# Editing a nanobody against a DNA methyltransferase

The target is the constitutive methylated-DNA--protein-cysteine methyltransferase from Alphaproteobacteria.

Target sequence: MLSASFYTKIGLLSISEAKGSIVSLNWEEKDTKRKTDVASELIKEARRQVEAFLEGNLVVFNLPISPGGSVFQRKVYDQLSNICFGEIRTYGDIAKTIHSGPRPVGNACASNPLPIIIPCHRVLSKTGLGGYSGPGGVETKKFLLDLERNTQKNK

Starting nanobody, with residues numbered sequentially along each chain: QVQLVESGGGLVQAGGSLRLSCAASRSFLSIYLIGWYRQAPGKQRELVADILLIGLAKYADSVKGRFTIARDNAKNTAYLQMNSLKPEDTAVYYCNAIIGGEDYEDLWGQGTQVTVSS

Co-folded model of the target and the binder:
Amino acid sequence: MLSASFYTKIGLLSISEAKGSIVSLNWEEKDTKRKTDVASELIKEARRQVEAFLEGNLVVFNLPISPGGSVFQRKVYDQLSNICFGEIRTYGDIAKTIHSGPRPVGNACASNPLPIIIPCHRVLSKTGLGGYSGPGGVETKKFLLDLERNTQKNK
Amino acid sequence: QVQLVESGGGLVQAGGSLRLSCAASRSFLSIYLIGWYRQAPGKQRELVADILLIGLAKYADSVKGRFTIARDNAKNTAYLQMNSLKPEDTAVYYCNAIIGGEDYEDLWGQGTQVTVSS
Repeated sequence: MLSASFYTKIGLLSISEAKGSIVSLNWEEKDTKRKTDVASELIKEARRQVEAFLEGNLVVFNLPISPGGSVFQRKVYDQLSNICFGEIRTYGDIAKTIHSGPRPVGNACASNPLPIIIPCHRVLSKTGLGGYSGPGGVETKKFLLDLERNTQKNK
Repeated sequence: QVQLVESGGGLVQAGGSLRLSCAASRSFLSIYLIGWYRQAPGKQRELVADILLIGLAKYADSVKGRFTIARDNAKNTAYLQMNSLKPEDTAVYYCNAIIGGEDYEDLWGQGTQVTVSS
């Protein structure tokens, strides 16, 4: 397993790969020392796409991913990946599609090992933004949603 | 090479206020994170506050509610407003900035003394 870290406007991100697929994206604290990691060509490409997305210059990720998780979690992640840039769903919308309830869907979203790439930020509660696992919680989610809305508006 | 320019330290009475500023010299690289650490004599350096490029700020528990960090991205400058100062805030305050991404530079200022008298 290879990992590399890089700073972005939303914090210090770490991307991991295993067996030719991206397997995780995590936020890290500054005092973790990952500067000596050697990024593979796959990790470099994943970084490029994440950076382009955060600048509003990429709307579809094209990366081999393997998020893992339970059969149920992977069903949720597949549904999240079908939500287009600038679009939203509710937890209930996802739940109906996979014959579940909003709370189990929300739990799977909170466990998403590839936030941003698997767009859990595009899923809202019926009454508001819902939760988000990234730093700043809902504020990071709001930034990502605003980024997407503003990018679509300028196209 | 980018350099950090610090200002605003000094001597102040307890209960008073100071405003620190830290500006990066001109650079076409983004400043992803900028903030302050402080070090009192005989103590370890500790984070005071920092702020991400997107404006999300983080504070040490000891300064929450009294200190406010802000940044002006157009000027590559951060400001630390320090209110309700206590003698325990006496330290050398060091600006720190992260410039660039994967091959980032972790830059430190020379430090400025803040002294809070009773």

Every structure and effect described here comes from computational prediction rather than measurement.

## 1. Leucine in place of Ile54

As a result of putting leucine in place of the binder's Ile54, in CDR2, predicted affinity is lost. Isoleucine rests against target Lys9, Ile10 and Phe143, and its backbone hydrogen-bonds to that of Lys9. The mutant cannot be placed reliably on the target, so its contacts are unknown. Both side chains are hydrophobic and equal in size, which suggests that the position of the branch matters. The starting design remains the current lead.

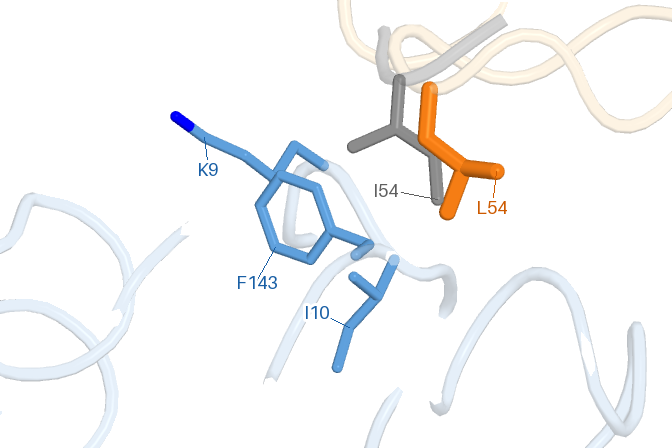
Leucine in place of Ile54, with the old side chain gray, the new one orange, and target Lys9, Ile10 and Phe143 blue. Only one of the repeated predictions is pictured each time, with dashes for its possible hydrogen bonds; the text counts only contacts that most of the models share.

## 2. Leucine in place of Tyr32, lysine in place of Leu52

The mutant with leucine in place of Tyr32 (CDR1) and lysine in place of Leu52 (CDR2) looks like a worse binder than the current lead in the prediction. Tyr32 lies against target Tyr7 and Thr8, and Leu52 against target Ile10 and Gly11. After the edits, no dependable binding arrangement emerges. Losing a ring or bringing a charge to a nonpolar patch could each be responsible, and neither edit is kept.

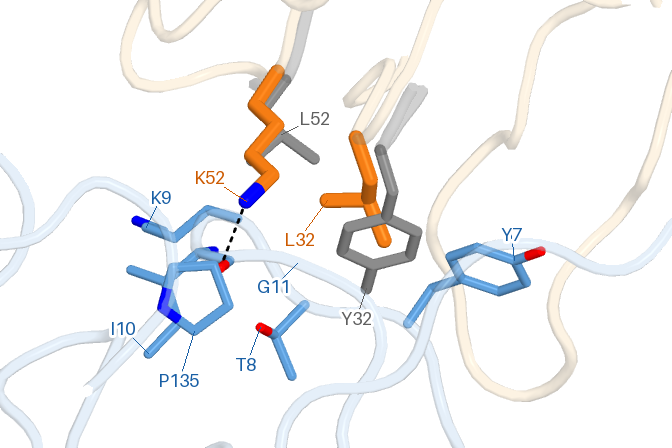
Leucine in place of Tyr32 and lysine in place of Leu52, with target Tyr7 through Gly11 and Pro135.

## 3. Arginine in place of Ser30

Applied to CDR1, arginine in place of Ser30 is predicted to benefit binding. Serine has no consistent contact with the target, whereas the longer, positive arginine reaches target Glu55 and forms a salt bridge. It also approaches the like charge of target Lys9, but the attraction apparently outweighs that repulsion. This mutant becomes the current lead.

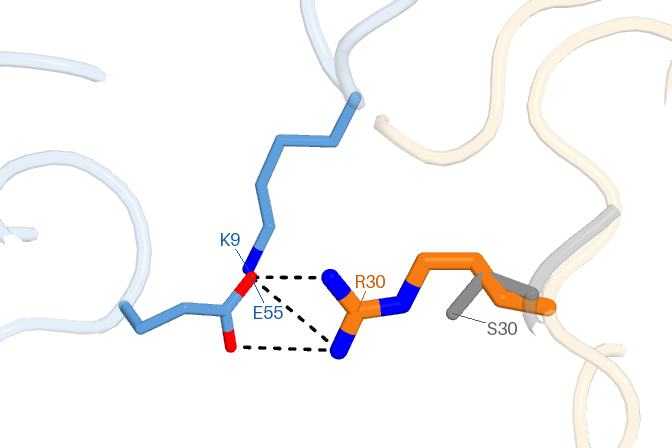
Arginine in place of Ser30, with target Lys9 and Glu55.

## 4. Glutamine in place of Tyr104

Introducing glutamine in place of Tyr104, in CDR3, is expected to leave binding about the same. Glutamine keeps the contact with target Tyr7 and adds a hydrogen bond to its backbone. Nearby, binder Glu102 gives up its packing and salt bridge with target Arg47, while the backbones of binder Gly101 and Glu102 gain hydrogen bonds to that arginine. The exchanges seem to cancel, and the current lead stays.

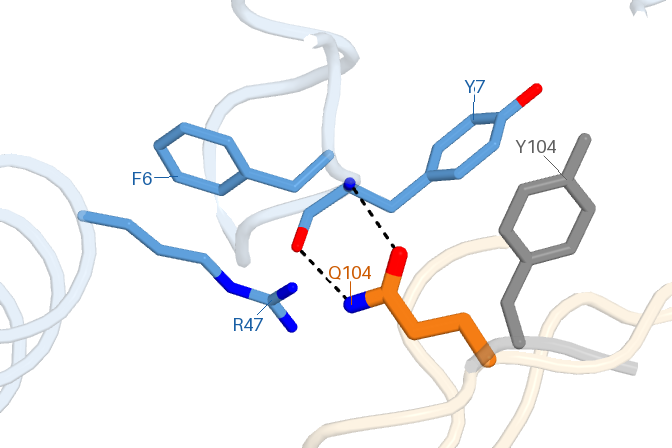
Glutamine in place of Tyr104, with target Phe6, Tyr7 and Arg47.

## 5. Glutamate in place of Leu53

With glutamate in place of Leu53, in CDR2, computed affinity is gained. Both side chains lean on target Lys9 and no salt bridge appears, so the contacts alone do not explain the gain. A negative charge may suit the positive surroundings created by target Lys9 and binder Arg30. Glu53 joins Arg30 in the current lead.

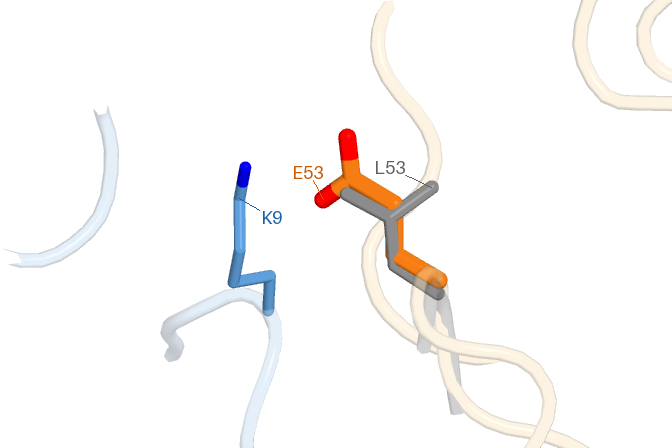
Glutamate in place of Leu53, with target Lys9.

## 6. Serine in place of Leu33, aspartate in place of Leu56

The mutant carrying serine in place of Leu33 (CDR1) and aspartate in place of Leu56 (CDR2) is modelled as a far worse binder than the current lead. Position 33 trades packing against target Lys30 for a hydrogen bond to it. Leu56 sits against target Gly136 and Glu139, while aspartate only grazes Pro135, Gly136 and Thr140. Binder Asp50 gains a salt bridge to target Lys30, and binder Glu102 loses its bridge to Arg47.

The new polar contacts probably cannot repay the lost packing, and target Glu139 may repel the aspartate. The two edits cannot be judged separately, and both are dropped.

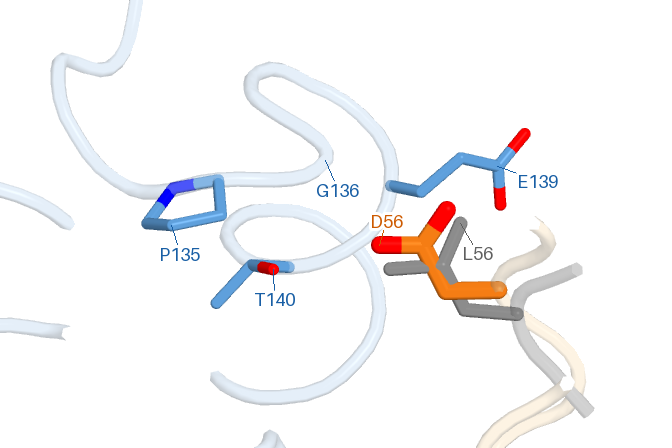
Aspartate in place of Leu56, with target Pro135, Gly136, Glu139 and Thr140.

## 7. Phenylalanine in place of Leu52, arginine in place of Glu102

Applied together, phenylalanine in place of Leu52 (CDR2) and arginine in place of Glu102 (CDR3) are predicted to be highly detrimental to binding. The ring keeps contact with target Gly11 but exchanges Ile10 for Tyr7. Arg102 finds a salt bridge with target Glu51 and a backbone hydrogen bond to target Arg47, yet the former salt bridge with Arg47 becomes a meeting of like charges. Both poor fit and repulsion may contribute. The current lead is unchanged.

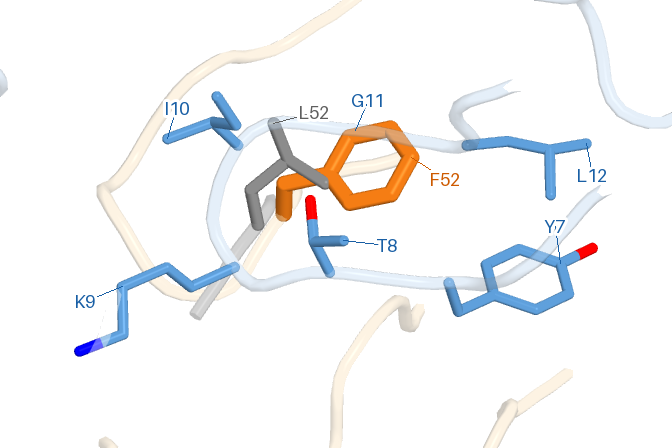
Phenylalanine in place of Leu52, with target Tyr7 through Leu12.

## 8. Phenylalanine in place of Tyr104

Introducing phenylalanine in place of Tyr104 leaves predicted binding essentially as it was. This CDR3 ring still meets target Tyr7 and now also touches Leu12 and Arg34, while binder Leu33 picks up contact with Tyr7. The hydroxyl appears dispensable, and extra contacts need not bring an improvement. The edit is not carried forward.

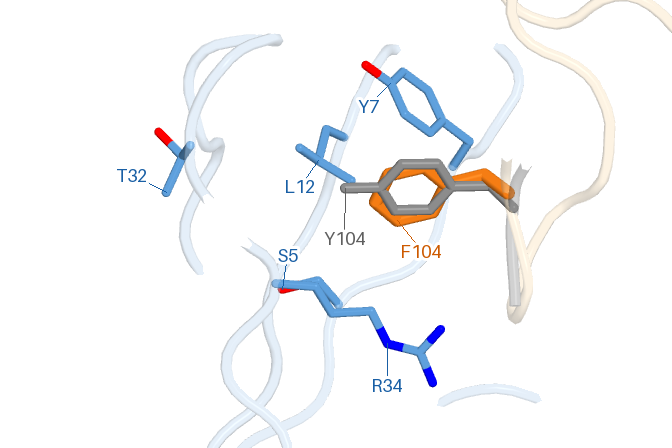
Phenylalanine in place of Tyr104, with target Ser5, Tyr7, Leu12, Thr32 and Arg34.

## 9. Serine in place of Leu33, leucine in place of Ile98

As a result of serine in place of Leu33 (CDR1) and leucine in place of Ile98 (CDR3), predicted affinity falls sharply. Both original side chains press against target Lys30, and Ile98 also meets Tyr7. The mutant's position on the target is too uncertain to assign contacts. Ser33 has now appeared in two large losses, hinting that the lysine's hydrocarbon stem prefers a nonpolar neighbor, although each time another edit came with it. Neither edit is retained.

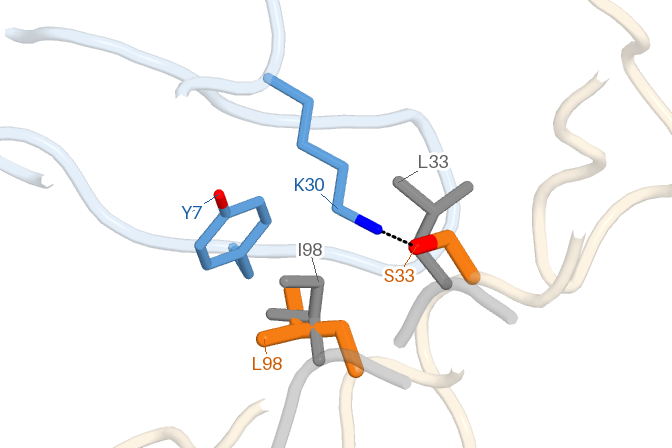
Serine in place of Leu33 and leucine in place of Ile98, with target Tyr7 and Lys30.

## 10. Valine in place of Leu56, glutamine in place of Tyr104

The mutant with valine in place of Leu56 (CDR2) and glutamine in place of Tyr104 (CDR3) looks, as modelled, like a better binder than the current lead. Valine stays against target Glu139 and shifts from Gly136 to Pro135, which binder Leu52 now reaches too. Gln104 again touches target Tyr7 and hydrogen-bonds to its backbone. Backbone hydrogen bonds from binder Gly101 and Glu102 again replace the salt bridge to target Arg47.

Glutamine alone was neutral in an earlier background, so a closer fit around Pro135 is a plausible cause, but valine is not tested alone. Both edits enter the current lead.

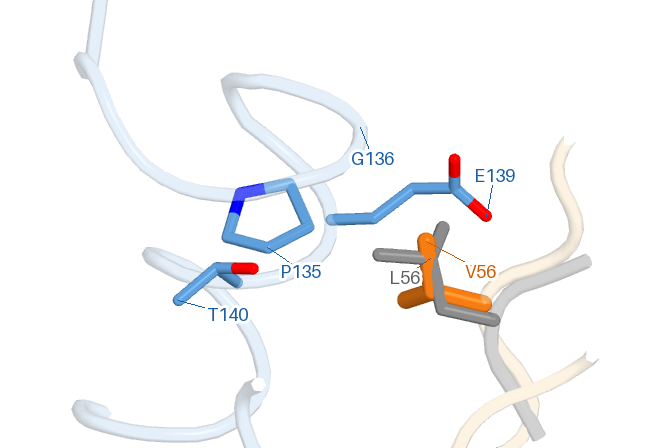
Valine in place of Leu56, with target Pro135, Gly136, Glu139 and Thr140.

## 11. Phenylalanine in place of Arg30

Phenylalanine in place of Arg30, in CDR1, is predicted to be detrimental to binding. The ring settles against target Lys9 and removes the like-charge pairing, but it cannot form the salt bridge to target Glu55. Arginine has now outperformed both serine and phenylalanine, which points to that bridge as its contribution. Arg30 stays.

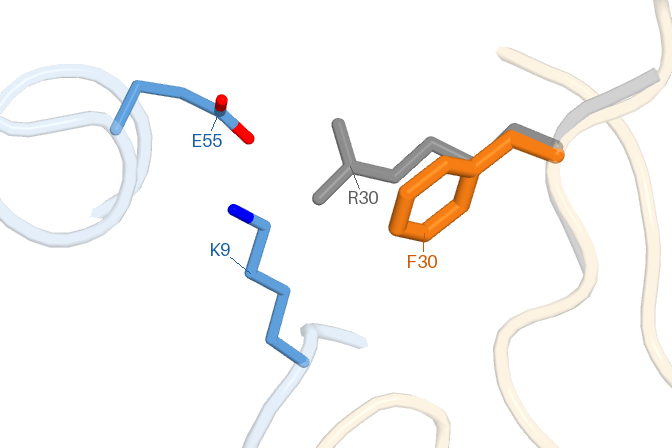
Phenylalanine in place of Arg30, with target Lys9 and Glu55.

## 12. Phenylalanine in place of Leu52

Introducing phenylalanine in place of Leu52 on its own is expected to lower binding. This CDR2 leucine touches target Ile10, Gly11 and Pro135, whereas the ring touches Tyr7 and Gly11. Binder Val56 slips from target Pro135 to Gly136, and binder Glu102 loses its backbone hydrogen bond to Arg47. The ring seems too bulky for the site, which may also explain part of the loss in mutant 7. The current lead keeps Leu52.

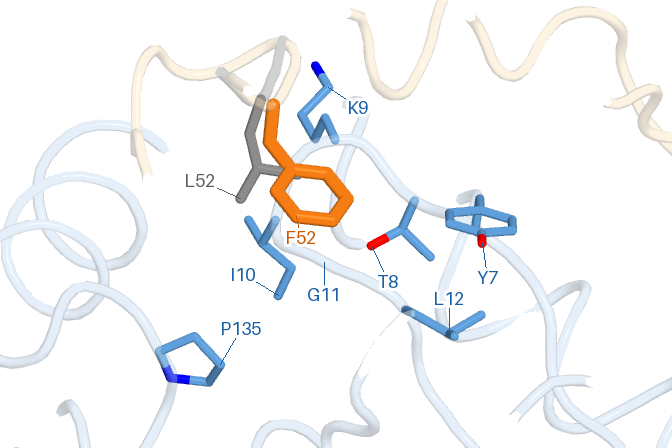
Phenylalanine in place of Leu52, with target Tyr7 through Leu12 and Pro135.

## 13. Threonine in place of Arg30, proline in place of Glu53

With threonine in place of Arg30 (CDR1) and proline in place of Glu53 (CDR2), computed affinity is lost. Threonine makes no lasting contact, so the salt bridge to target Glu55 disappears. Proline still touches target Lys9, but lacks glutamate's charge and restricts the backbone. Binder Leu33 gains contact with target Tyr7, while binder Ile98 loses Lys30. The missing bridge fits the earlier results at position 30, though proline may share the responsibility. Both edits are set aside.

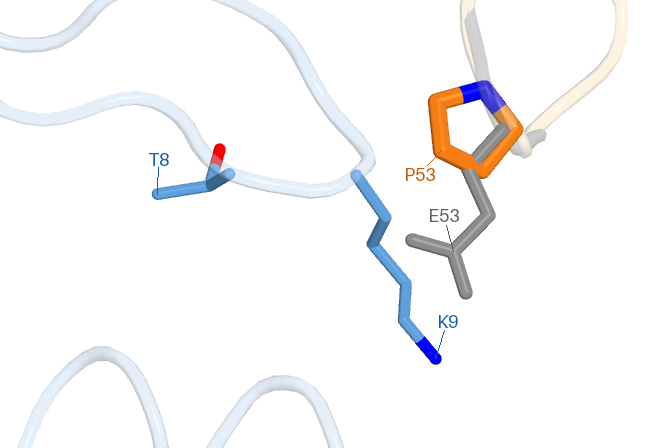
Proline in place of Glu53, with target Thr8 and Lys9.

## 14. Serine in place of Val56

The mutant with serine in place of Val56, in CDR2, is predicted to be a worse binder than the current lead. Serine hydrogen-bonds to target Glu139, but valine's packing against Pro135 and Glu139 is gone, and binder Leu52 also loses Pro135. A hydrogen bond that must compete with water is probably a poor trade for this nonpolar cluster. Val56 is retained.

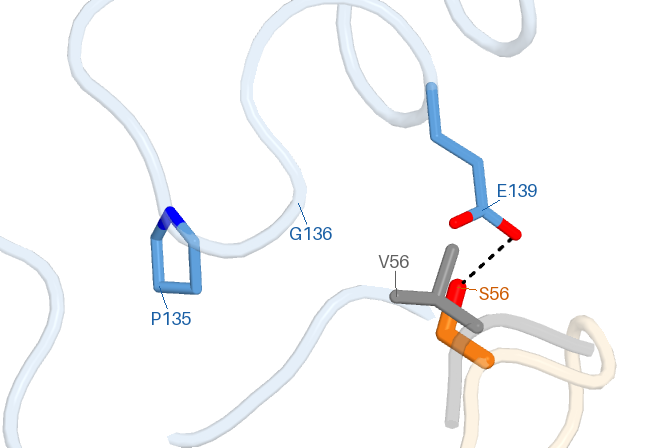
Serine in place of Val56, with target Pro135, Gly136 and Glu139.

## 15. Lysine in place of Tyr32, leucine in place of Ile54

Applied to this binder, lysine in place of Tyr32 (CDR1) and leucine in place of Ile54 (CDR2) are predicted to harm binding severely. Lysine keeps tyrosine's contacts with target Tyr7 and Thr8, but offers a flexible, charged chain instead of a flat ring. Leucine keeps target Lys9 and Ile10 and makes a backbone hydrogen bond with Lys9 that the current lead lacks, yet it no longer reaches Phe143. That gap could also explain mutant 1, although the share of each edit here is unknown. Neither is adopted.

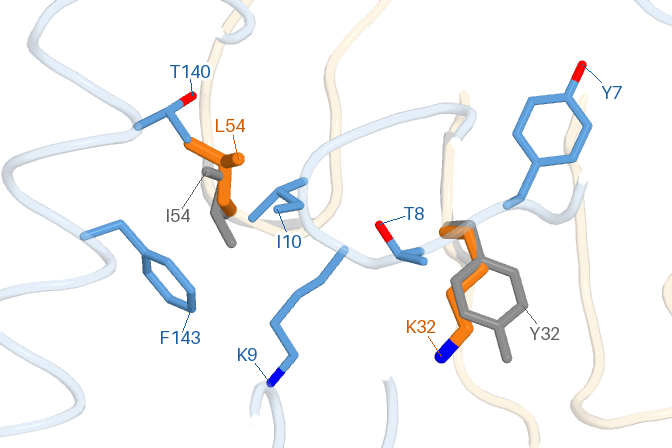
Lysine in place of Tyr32 and leucine in place of Ile54, with target Tyr7 through Ile10, Thr140 and Phe143.

## 16. Phenylalanine in place of Tyr32

Introducing phenylalanine in place of Tyr32, in CDR1, is expected to leave binding intact, with no clear gain. Either ring lies against target Tyr7 and Thr8, so the aromatic surface seems to matter more than the hydroxyl. The current lead keeps tyrosine.

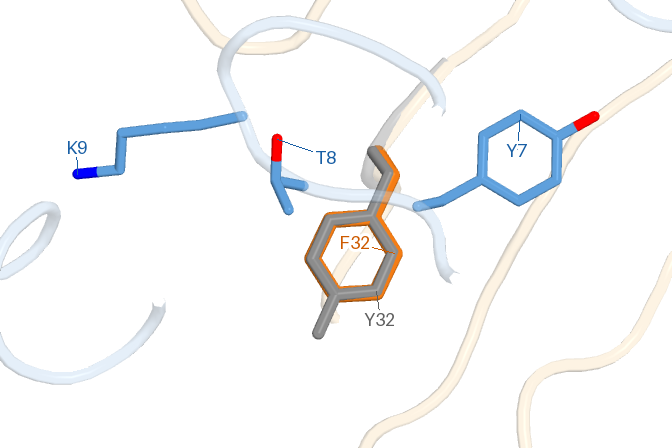
Phenylalanine in place of Tyr32, with target Tyr7, Thr8 and Lys9.

## The resulting design

The best design overall is mutant 10, which is predicted to bind far better than the starting nanobody. It carries arginine in place of Ser30, glutamate in place of Leu53, valine in place of Leu56 and glutamine in place of Tyr104, and its interface is modelled with confidence.

Final sequence: QVQLVESGGGLVQAGGSLRLSCAASRSFLRIYLIGWYRQAPGKQRELVADILEIGVAKYADSVKGRFTIARDNAKNTAYLQMNSLKPEDTAVYYCNAIIGGEDQEDLWGQGTQVTVSS

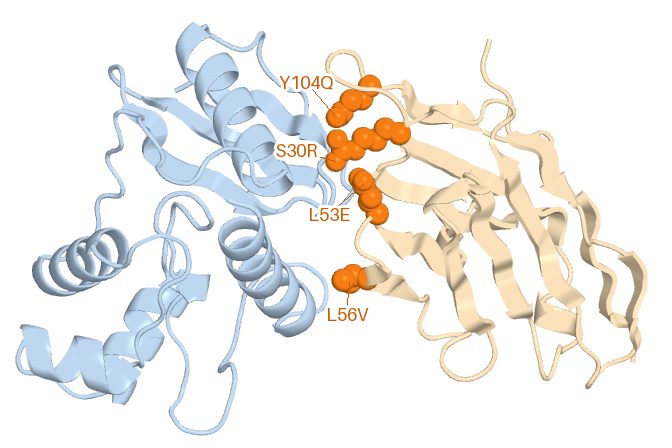
The whole final complex, with the target pale blue, the binder pale orange and the side chains that differ from the start as orange spheres.

## What this target wants from a binder

The predictions favor closely fitted, mostly nonpolar side chains along target Tyr7 to Gly11 and around Pro135 and Phe143. On the binder, that means tyrosine or phenylalanine at 32, leucine at 52, isoleucine at 54 and a compact hydrophobic residue such as valine at 56. Position 104, beside target Tyr7, is more tolerant and accepts tyrosine, phenylalanine or glutamine.

Around this patch they favor complementary charges, with arginine at 30 for target Glu55 and glutamate at 53 near target Lys9. Target Arg47 accepts either a salt bridge or hydrogen bonds from the CDR3 backbone. Binder Leu33 and Ile98 look worth keeping near target Lys30, though the evidence comes only from paired edits. The modelled interface also links binder Lys58 to target Glu29, binder Asn96 and Asp106 to target Lys30, and the framework's Tyr37 to target Asp31, none of which is tested by an edit.

The predictions disfavor removing Arg30, enlarging Leu52 to a ring, moving the branch of Ile54 and trading the packing at 56 for a hydrogen bond. Less certainly, the paired edits argue against serine at 33, positive charge at 32, 52 or 102, and negative charge at 56.